Client: The target is a VRR-NUC domain-containing protein.

Target sequence: MRESEIERRLAVSVKKMGGMAVKFTSPGLDGVPDRIVLLPGRKIAFVELKAPGKKPRPLQVKRMRQLKSLGFPVYVVDGVEQIGGVLDEICAT

Starting antibody Fv: VH: EVQLVESGGGLVQPGRSLRLSCTASGFTFSDYAMDWVRQAPGKGLEWVAEIETPDPYDHTEYAESVKGRFTISRDDSKSIVYLQMNSLRTEDTALYYCTRRDYVDGKPGIYFYMDVWGKGTTVTVSS VL: DIQMTQSPSSVSASVGDRVTITCRASQSIDTFLNWYQQKPGKAPKLLIYKASSLYSGVPSRFSGSGSGTDFTLTISSLQPEDFASYFCQQDYDAPLTFGGGTKVEME

Backbone model:
């Protein structure tokens, strides 16, 4: 499954929950995660999307560690089967 | 009653353009992705294009055979999906169906299917 | 692209027969497979989604099975209204692709 199809299914699931999966870009900061997931009740997480078997680049790993150190949840999703569990965890925060 | 009604088909010469319309009724159009599927005379089904809703994000996909020539678009205020077909070829001759894409949230993921189909509009590309 | 190979291309059968149609994907598609029925001169109708789940209003004589690359649609006892063409369709990855179809005809 292509990364874009996994992202699309994430976005549909988030919308079903009343949330938004918005593209995250930062012109002054490279390697940020692909998406911010926003759910009702002030739930927020950063999500890096990868095709199956692909890994985040070293700079992306650095950025994810920085976001985690600030207390934000950060996930790497490389399979459609992970989406349900990730969203359940975000709702539980 | 949920309905999709296609229009805009006709006889055109190769190289010309045509715009198909699909009018939706009986459901909240803005909640659904939409597709075009075509069927050449006596042949099977061929997926042509898809368009997501603007929320979660703008997304379109095309079959390789139509990329760069066809454009799918939607007007949610009118509940209409369009297919702009440019540089038409004889192999584009088909009955064009408009479809509603629905989904089910299953473990482990989201499954898509086309649950509502129109009757189709015929496009004939001939010299 | 994911190629879907459907067999047989046609089958002659009688009312009451058990009919089995197969669909093979060129790569694993897990359970991301749908089945559609198309009667002559009509639009397709969804029968089965997620390889084996029966769509609302579809008679229980229809069943689907399989995962990975090999899938089966079964009609346990053919009825007169079941003479039609049947198409599988993968929902795993764009571009979406259909099988070539199987025409079920009265013998």
């Amino acid at each position: 499954m292509r990364e874009s199809e996994i992202e699309r299914r994430l976005a549909v699931s988030v919308k079903k929950m009343g949330g938004m999966a918005v593209k995250f870009t930062s012109p002054g900061l490279d390697g940020v995660p692909d998406r911010i997931v926003l759910l009702p009740g002030r739930k927020i997480a950063f999500v890096e999307l990868k095709a199956p078997g692909k890994k985040p680049r070293p700079l992306q790993v650095k950025r994810m560690r920085q976001l985690k150190s600030l207390g934000f949840p950060v996930y790497v999703v490389d399979g459609v089967e992970q989406i349900g569990g990730v969203l359940d965890e975000i709702c539980a925060t | 009653e949920v309905q999709l009604v296609e229009s805009g088909g006709g006889l055109v010469q190769p190289g010309r353009s045509l715009r198909l319309s699909c009018t939706a009724s009986g459901f909240t159009f803005s909640d659904y992705a939409m597709d075009w599927v075509r069927q050449a005379p006596g042949k099977g089904l061929e997926w042509v294009a898809e368009i997501e809703t603007p929320d979660p994000y703008d997304h379109t996909e095309y079959a390789e055979s139509v990329k760069g020539r066809f454009t799918i678009s939607r007007d949610d205020s009118k509940s209409i999906v369009y297919l702009q077909m440019n540089s038409l070829r004889t192999e584009d001759t088909a009955l064009y169906y408009c479809t509603r894409r629905d989904y089910v949230d299953g473990k482990p993921g989201i499954y898509f299917y086309m649950d509502v189909w129109g009757k189709g509009t015929t496009v004939t590309v001939s010299s | 692209d994911i190629q879907m190979t459907q067999s047989p291309s046609s089958v002659s059968a009688s009312v009451g027969d058990r009919v089995t149609i197969t669909c093979r994907a060129s790569q694993s598609i897990d359970t991301f497979l749908n089945w559609y029925q198309q009667k002559p001169g009509k639009a397709p109708k969804l029968l089965i989604y997620k390889a084996s789940s029966l769509y609302s209003g579809v008679p229980s004589r229809f069943s689907g099975s399989g995962s990975g690359t090999d899938f089966t649609l079964t009609i346990s006892s053919l009825q007169p209204e079941d003479f039609a063409s049947y198409f599988c369709q993968q929902d795993y990855d764009a571009p979406l692709t259909f099988g070539g179809g199987t025409k079920v005809e009265m013998e």

Consultant: All structures and binding effects here are model predictions, and experiments might show otherwise.

Client: I number each chain sequentially, with H: for heavy, L: for light and no prefix for the target. What does H:Y57F do?

Consultant: It is predicted to leave stability about the same, so the parent sequence stays. In CDR-H2, phenylalanine keeps tyrosine's packing against R8 and A11 but loses E7, suggesting that the hydroxyl adds little in this setting.

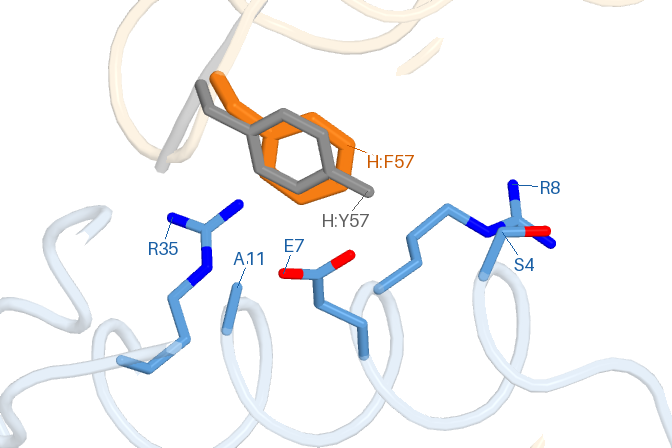
H:Y57F near E7, R8 and A11, with the old side chain gray, the new one orange and target residues blue. In every panel, a dashed line is a polar contact in that particular model; the text goes by what most predictions agree on, which may be fewer bonds.

Client: How about L:A94K in CDR-L3?

Consultant: This mutation is predicted to stabilize the complex and joins the parent sequence. Alanine only grazes R2 and E5, whereas lysine makes a backbone hydrogen bond to R2 and lies against E5, forming a salt bridge. These gains seem to outweigh its closeness to the positive R8. Elsewhere, H:H59 gains a hydrogen bond to R8, and H:P108 meets V80.

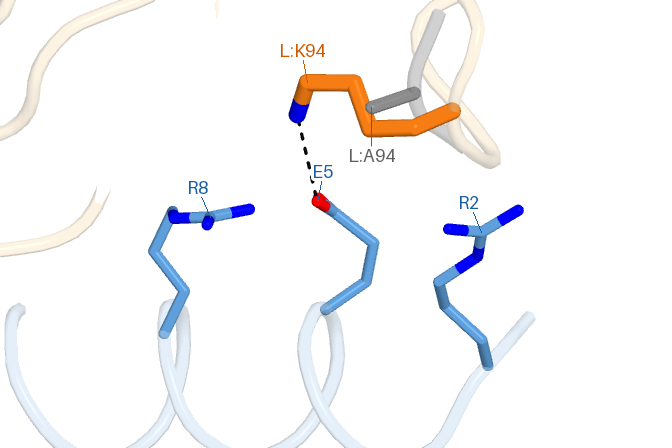
L:A94K beside R2, E5 and R8.

Client: And L:F32W in CDR-L1?

Consultant: It is predicted to destabilize the complex sharply, so phenylalanine stays. That ring rests against M1, R9 and V80. The larger indole may not fit there, though the variant cannot be placed reliably.

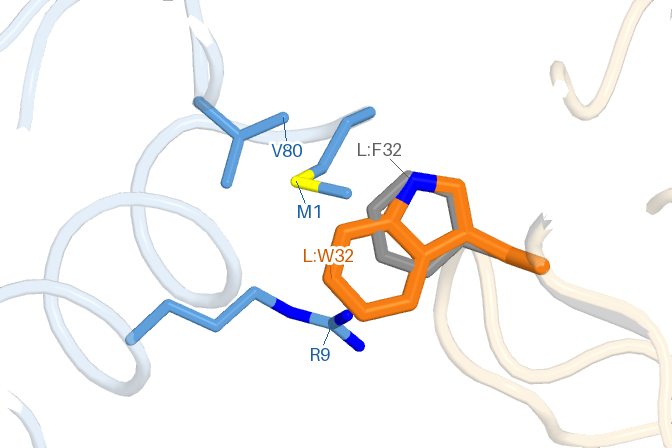
L:F32W overlaid on the parent pose near M1, R9 and V80.

Client: What if H:F112W is paired with L:D91R?

Consultant: Strong destabilization is predicted, and both are dropped. H:F112 in CDR-H3 contacts R9 and V12, while L:D91 holds R9 through a salt bridge and a backbone hydrogen bond. Arginine could repel R9 and tryptophan could crowd the helix, but the binding geometry is uncertain and their effects are inseparable.

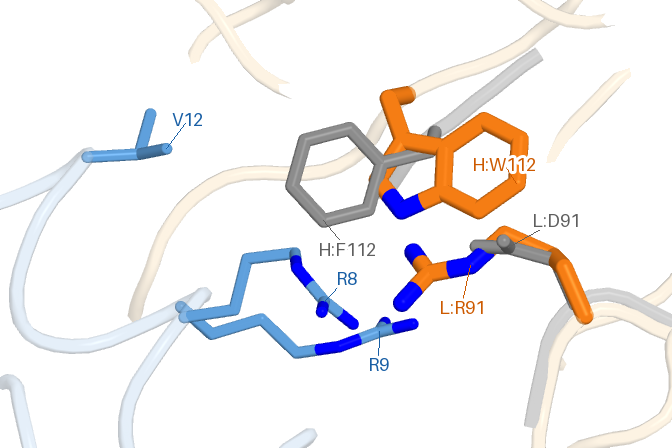
H:F112W and L:D91R overlaid on the parent pose near R8, R9 and V12.

Client: What happens with H:E52H in CDR-H2?

Consultant: The complex is predicted to be greatly destabilized, so glutamate remains. It lies against R8 and forms a salt bridge with it. The new contacts are unclear, but a mostly neutral histidine would probably forfeit that charge pairing.

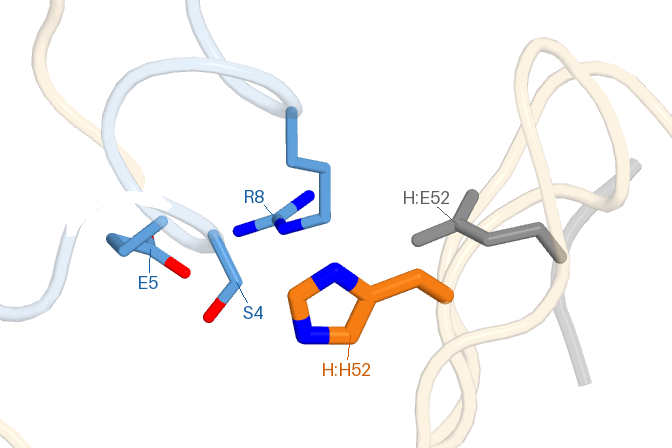
H:E52H near S4, E5 and R8.

Client: How does L:D93N in CDR-L3 fare?

Consultant: It is predicted to destabilize the complex and is left out. Aspartate touches M1 and R2, hydrogen-bonds to the R2 backbone and pairs with its charge. Asparagine is similar in size but neutral, which points to the salt bridge, although no dependable structure confirms this.

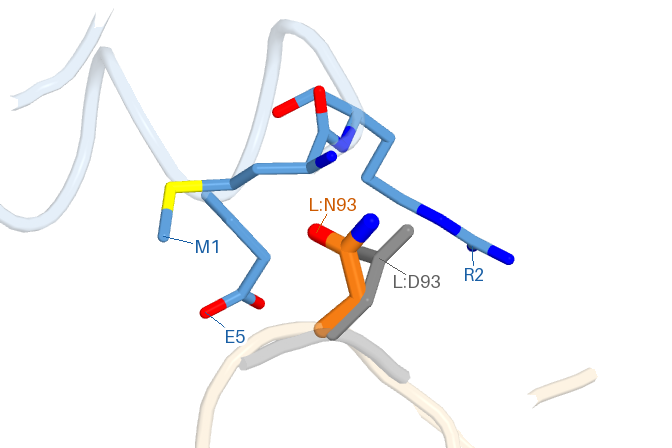
L:D93N overlaid on the parent pose near M1, R2 and E5.

Client: This round combines H:D55Y and H:P56V in CDR-H2. What results?

Consultant: Together they are predicted to stabilize the complex, and both enter the parent sequence. The old aspartate only brushes K15, and the proline A21. Now tyrosine rests against K15 and valine against A11, although H:H59 loses its hydrogen bond to R8. Closer packing along the helix is a plausible cause, but neither mutation can take the credit alone.

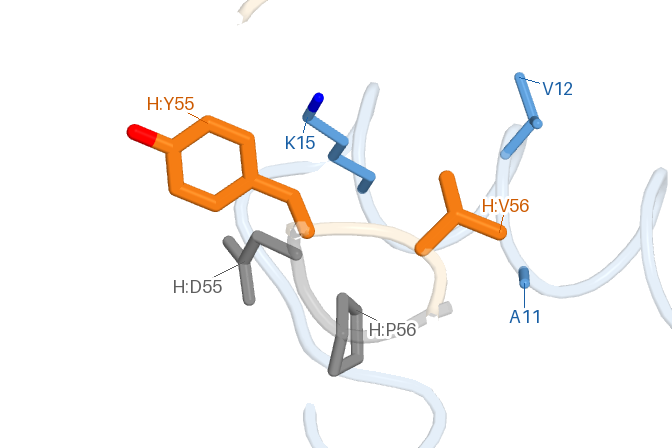
H:D55Y and H:P56V near A11, V12 and K15, with the old binder overlaid on the new pose.

Client: What about H:Y103R with L:K94A?

Consultant: The pair is predicted to destabilize the complex heavily and is discarded. It removes a CDR-H3 ring from V12 and takes away the lysine that pairs with E5. Undoing the earlier gain probably contributes, but the arginine's share is unknown, as is the variant's placement.

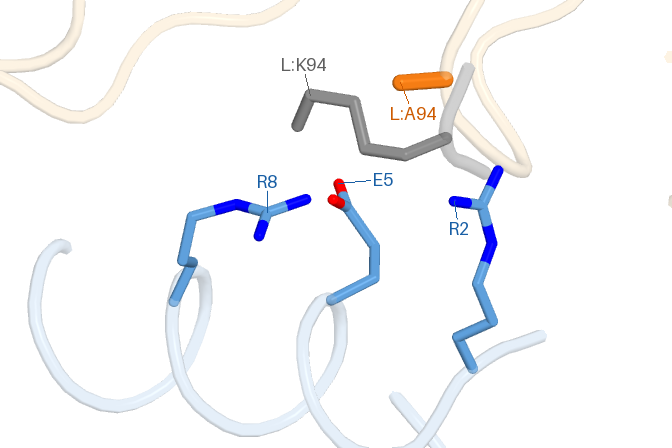
L:K94A beside R2, E5 and R8.

Client: And L:Y92L in CDR-L3?

Consultant: A large destabilization is predicted, so tyrosine stays. It sits against M1 and hydrogen-bonds to that residue's backbone. The leucine variant has no trustworthy arrangement; its branched side chain may be a poor substitute for a flat ring.

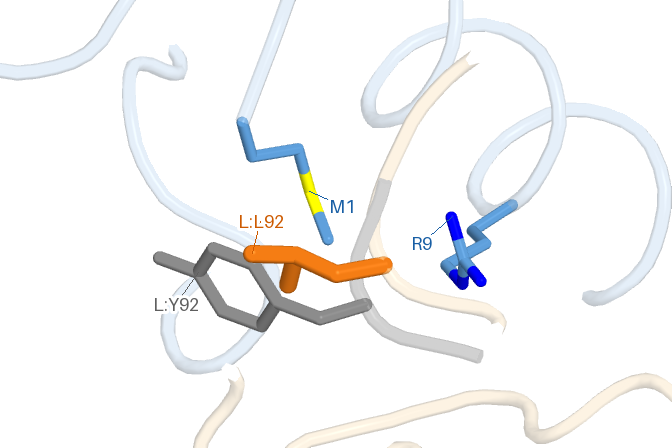
L:Y92L near M1 and R9.

Client: What does H:P108E do in CDR-H3?

Consultant: It is predicted to destabilize the complex severely and is set aside. Proline contacts E81, so glutamate might bring like charges together while also loosening the loop. Neither idea can be checked without a reliable structure.

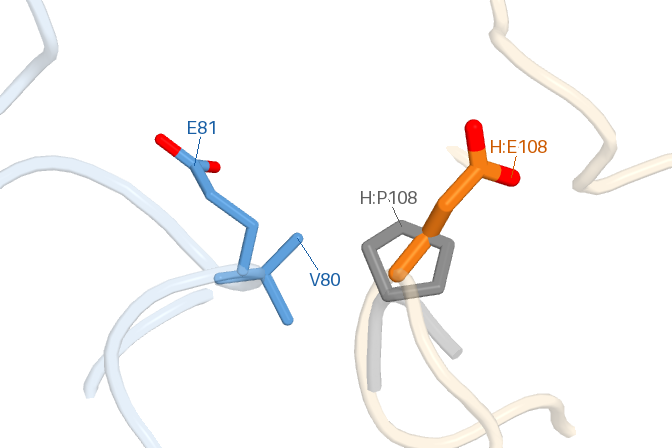
H:P108E overlaid on the parent pose near V80 and E81.

Client: How about H:D31Q in CDR-H1?

Consultant: Predicted stability is essentially unchanged, and the parent sequence stands. Neither residue engages the target consistently in this round. H:Y57 gains a hydrogen bond to E7, with no evident benefit.

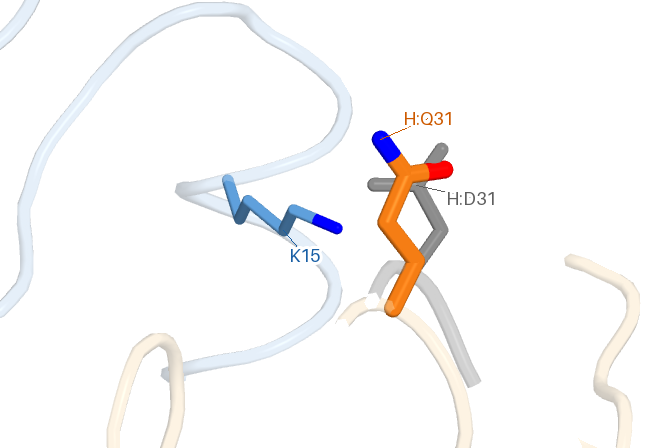
H:D31Q shown with K15.

Client: What comes of H:E52Q plus H:V56G?

Consultant: These are predicted to destabilize the complex greatly, and neither is kept. Glutamine lacks the charge that pairs with R8, and glycine lacks the side chain that meets A11. Either loss could matter, and how this variant sits is unresolved.

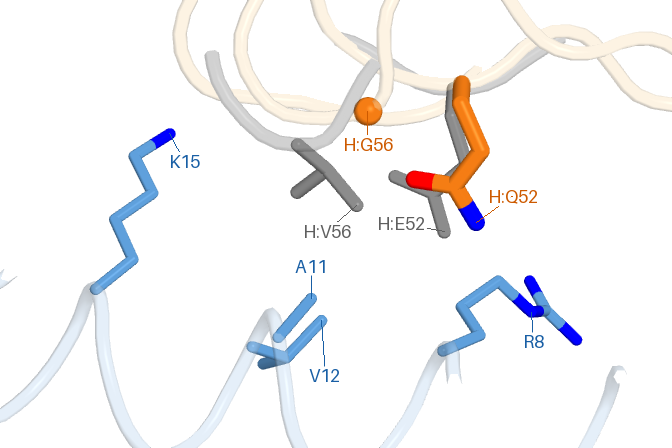
H:E52Q and H:V56G overlaid on the parent pose near R8, A11, V12 and K15.

Client: And H:R101E in CDR-H3?

Consultant: This is predicted to stabilize the complex greatly, and it becomes part of the parent sequence. Arginine puts a positive charge near R8, whereas glutamate forms a salt bridge with it. Turning repulsion into attraction likely explains the gain. H:Y103 also picks up packing with K16 and L:K94 with R2, while framework residue H:E61 comes near the like-charged E5.

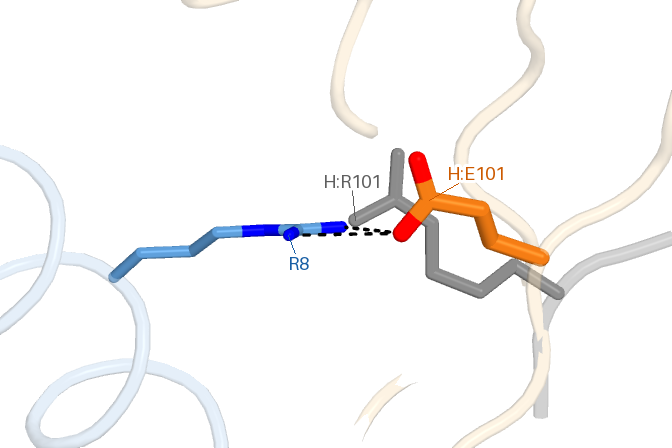
H:R101E beside R8.

Client: What is the effect of L:Y92F?

Consultant: No appreciable change in stability is predicted, so tyrosine is retained. Phenylalanine still lies against M1 but gives up the hydrogen bond. Taken with the leucine result, this suggests that the aromatic ring matters more than the hydroxyl.

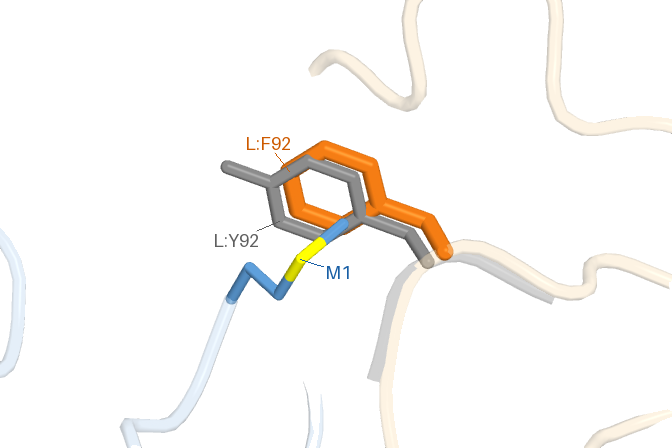
L:Y92F beside M1.

Client: How does L:D91Q compare with the parent sequence?

Consultant: It is predicted to destabilize the complex strongly and is not adopted. Its contacts are uncertain, but neutral glutamine cannot reproduce aspartate's salt bridge to R9, which is the likely cost.

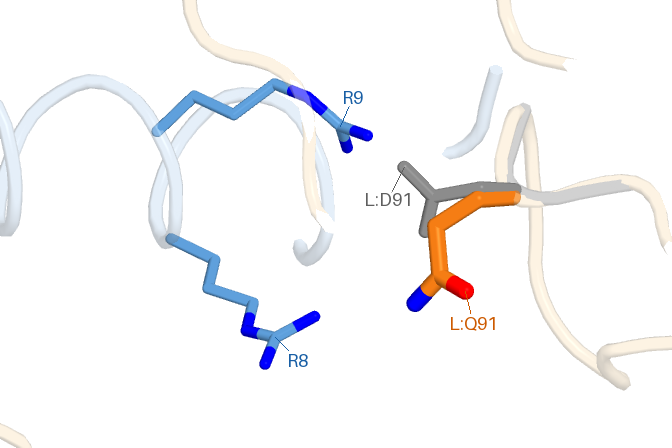
L:D91Q overlaid on the parent pose near R8 and R9.

Client: What about H:P108F with H:I110Q, both in CDR-H3?

Consultant: The prediction is a major destabilization, so the parent sequence holds. Proline nestles against V80 and E81, while isoleucine covers R9 and V12 and makes a backbone hydrogen bond to R9. Added bulk or lost hydrophobic contact could be responsible, but no clear binding mode emerges.

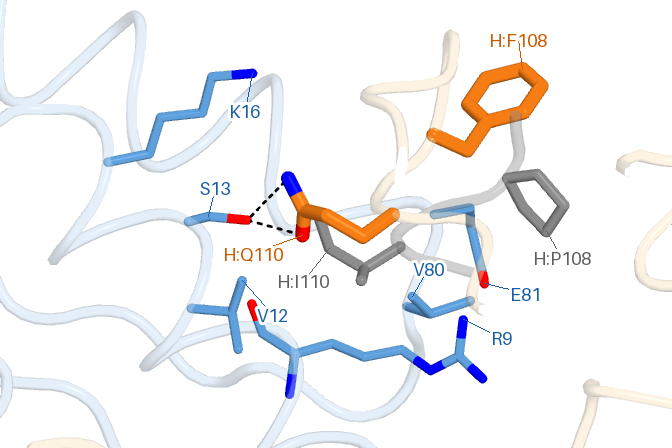
H:P108F and H:I110Q near R9, V12, V80 and E81.

Client: And H:Y57F together with H:F112Y?

Consultant: They are predicted to destabilize the complex sharply, and both are dropped. H:Y57 now contacts E7, A21 and R35 and hydrogen-bonds to the A21 backbone, so the earlier tolerance of phenylalanine may no longer apply. H:F112 lies against R8, R9 and V12, where an added hydroxyl might not fit. With the variant's position in doubt, either remains a possible cause.

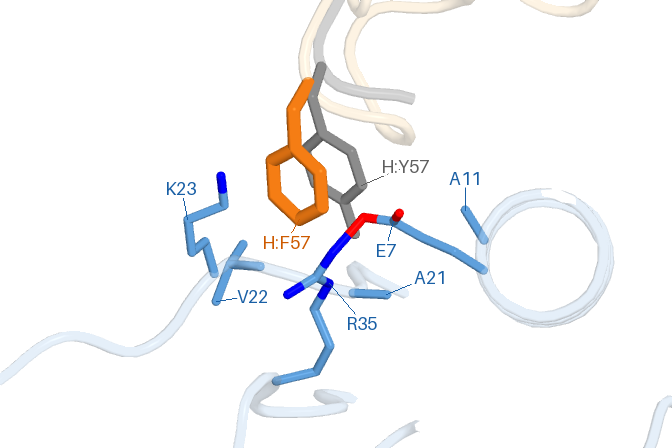
H:Y57F near E7, A21 and R35.

Client: What do L:D91E and L:D93A do?

Consultant: Strong destabilization is predicted, and neither carries forward. Glutamate preserves the salt bridge and backbone hydrogen bond to R9, but alanine loses the hold on M1 and R2 and merely skims E5. Elsewhere, H:Y103 loses K16, while H:E50 and H:E61 no longer sit near the like-charged E5. Given L:D93N, alanine is the likelier cause, though this round does not isolate it.

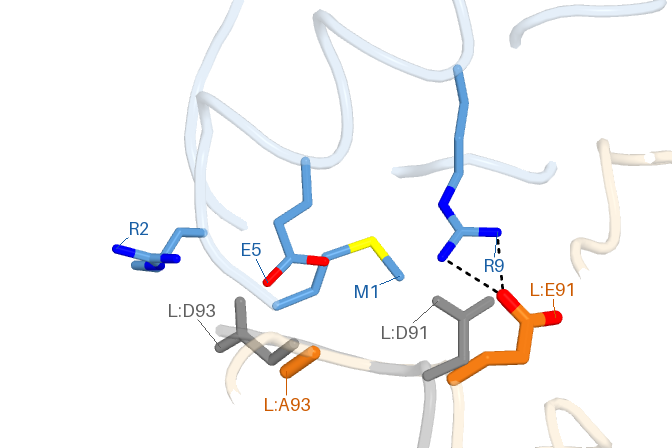
L:D91E and L:D93A near M1, R2, E5 and R9.

Client: Which design ranks best overall?

Consultant: The one carrying L:A94K, H:D55Y, H:P56V and H:R101E, which is predicted to form a far more stable complex than the starting antibody.

Its sequence: VH: EVQLVESGGGLVQPGRSLRLSCTASGFTFSDYAMDWVRQAPGKGLEWVAEIETPYVYDHTEYAESVKGRFTISRDDSKSIVYLQMNSLRTEDTALYYCTREDYVDGKPGIYFYMDVWGKGTTVTVSS VL: DIQMTQSPSSVSASVGDRVTITCRASQSIDTFLNWYQQKPGKAPKLLIYKASSLYSGVPSRFSGSGSGTDFTLTISSLQPEDFASYFCQQDYDKPLTFGGGTKVEME

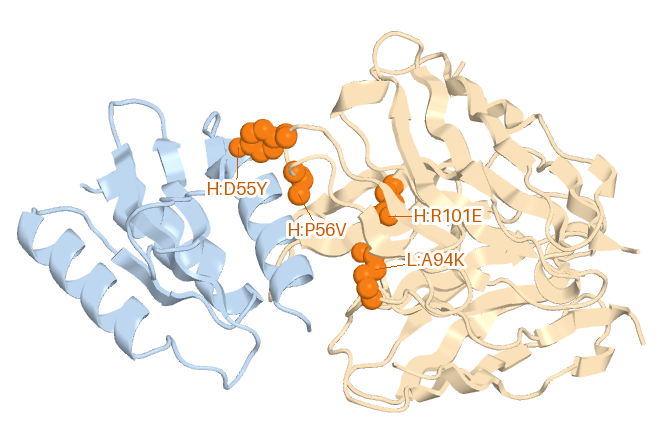
The whole final complex, with the target pale blue, the binder pale orange and side chains that differ from the start as orange spheres.

Client: What does this target want from a binder?

Consultant: The predictions favor acidic side chains facing the target's arginines: H:E50, H:E52 and H:E101 around R8, L:D91 at R9, and L:D93 and H:E61 at R2. The positive L:K94 complements E5.

They also favor close packing around those charges. That means aromatic rings at L:F32 and L:Y92 against M1, hydrophobic H:I110 and H:F112 over R9 and V12, H:Y103 along V12 and K16, and compact H:P108 beside V80 and E81. In CDR-H2, H:Y55 and H:V56 are favored as a pair over K15 and A11, with H:Y57 reaching the A21 backbone.

They argue against neutralizing H:E52, L:D91 or L:D93, putting a positive charge at H:101 or an acid at H:108, enlarging the ring at L:32, or removing the ring at L:92.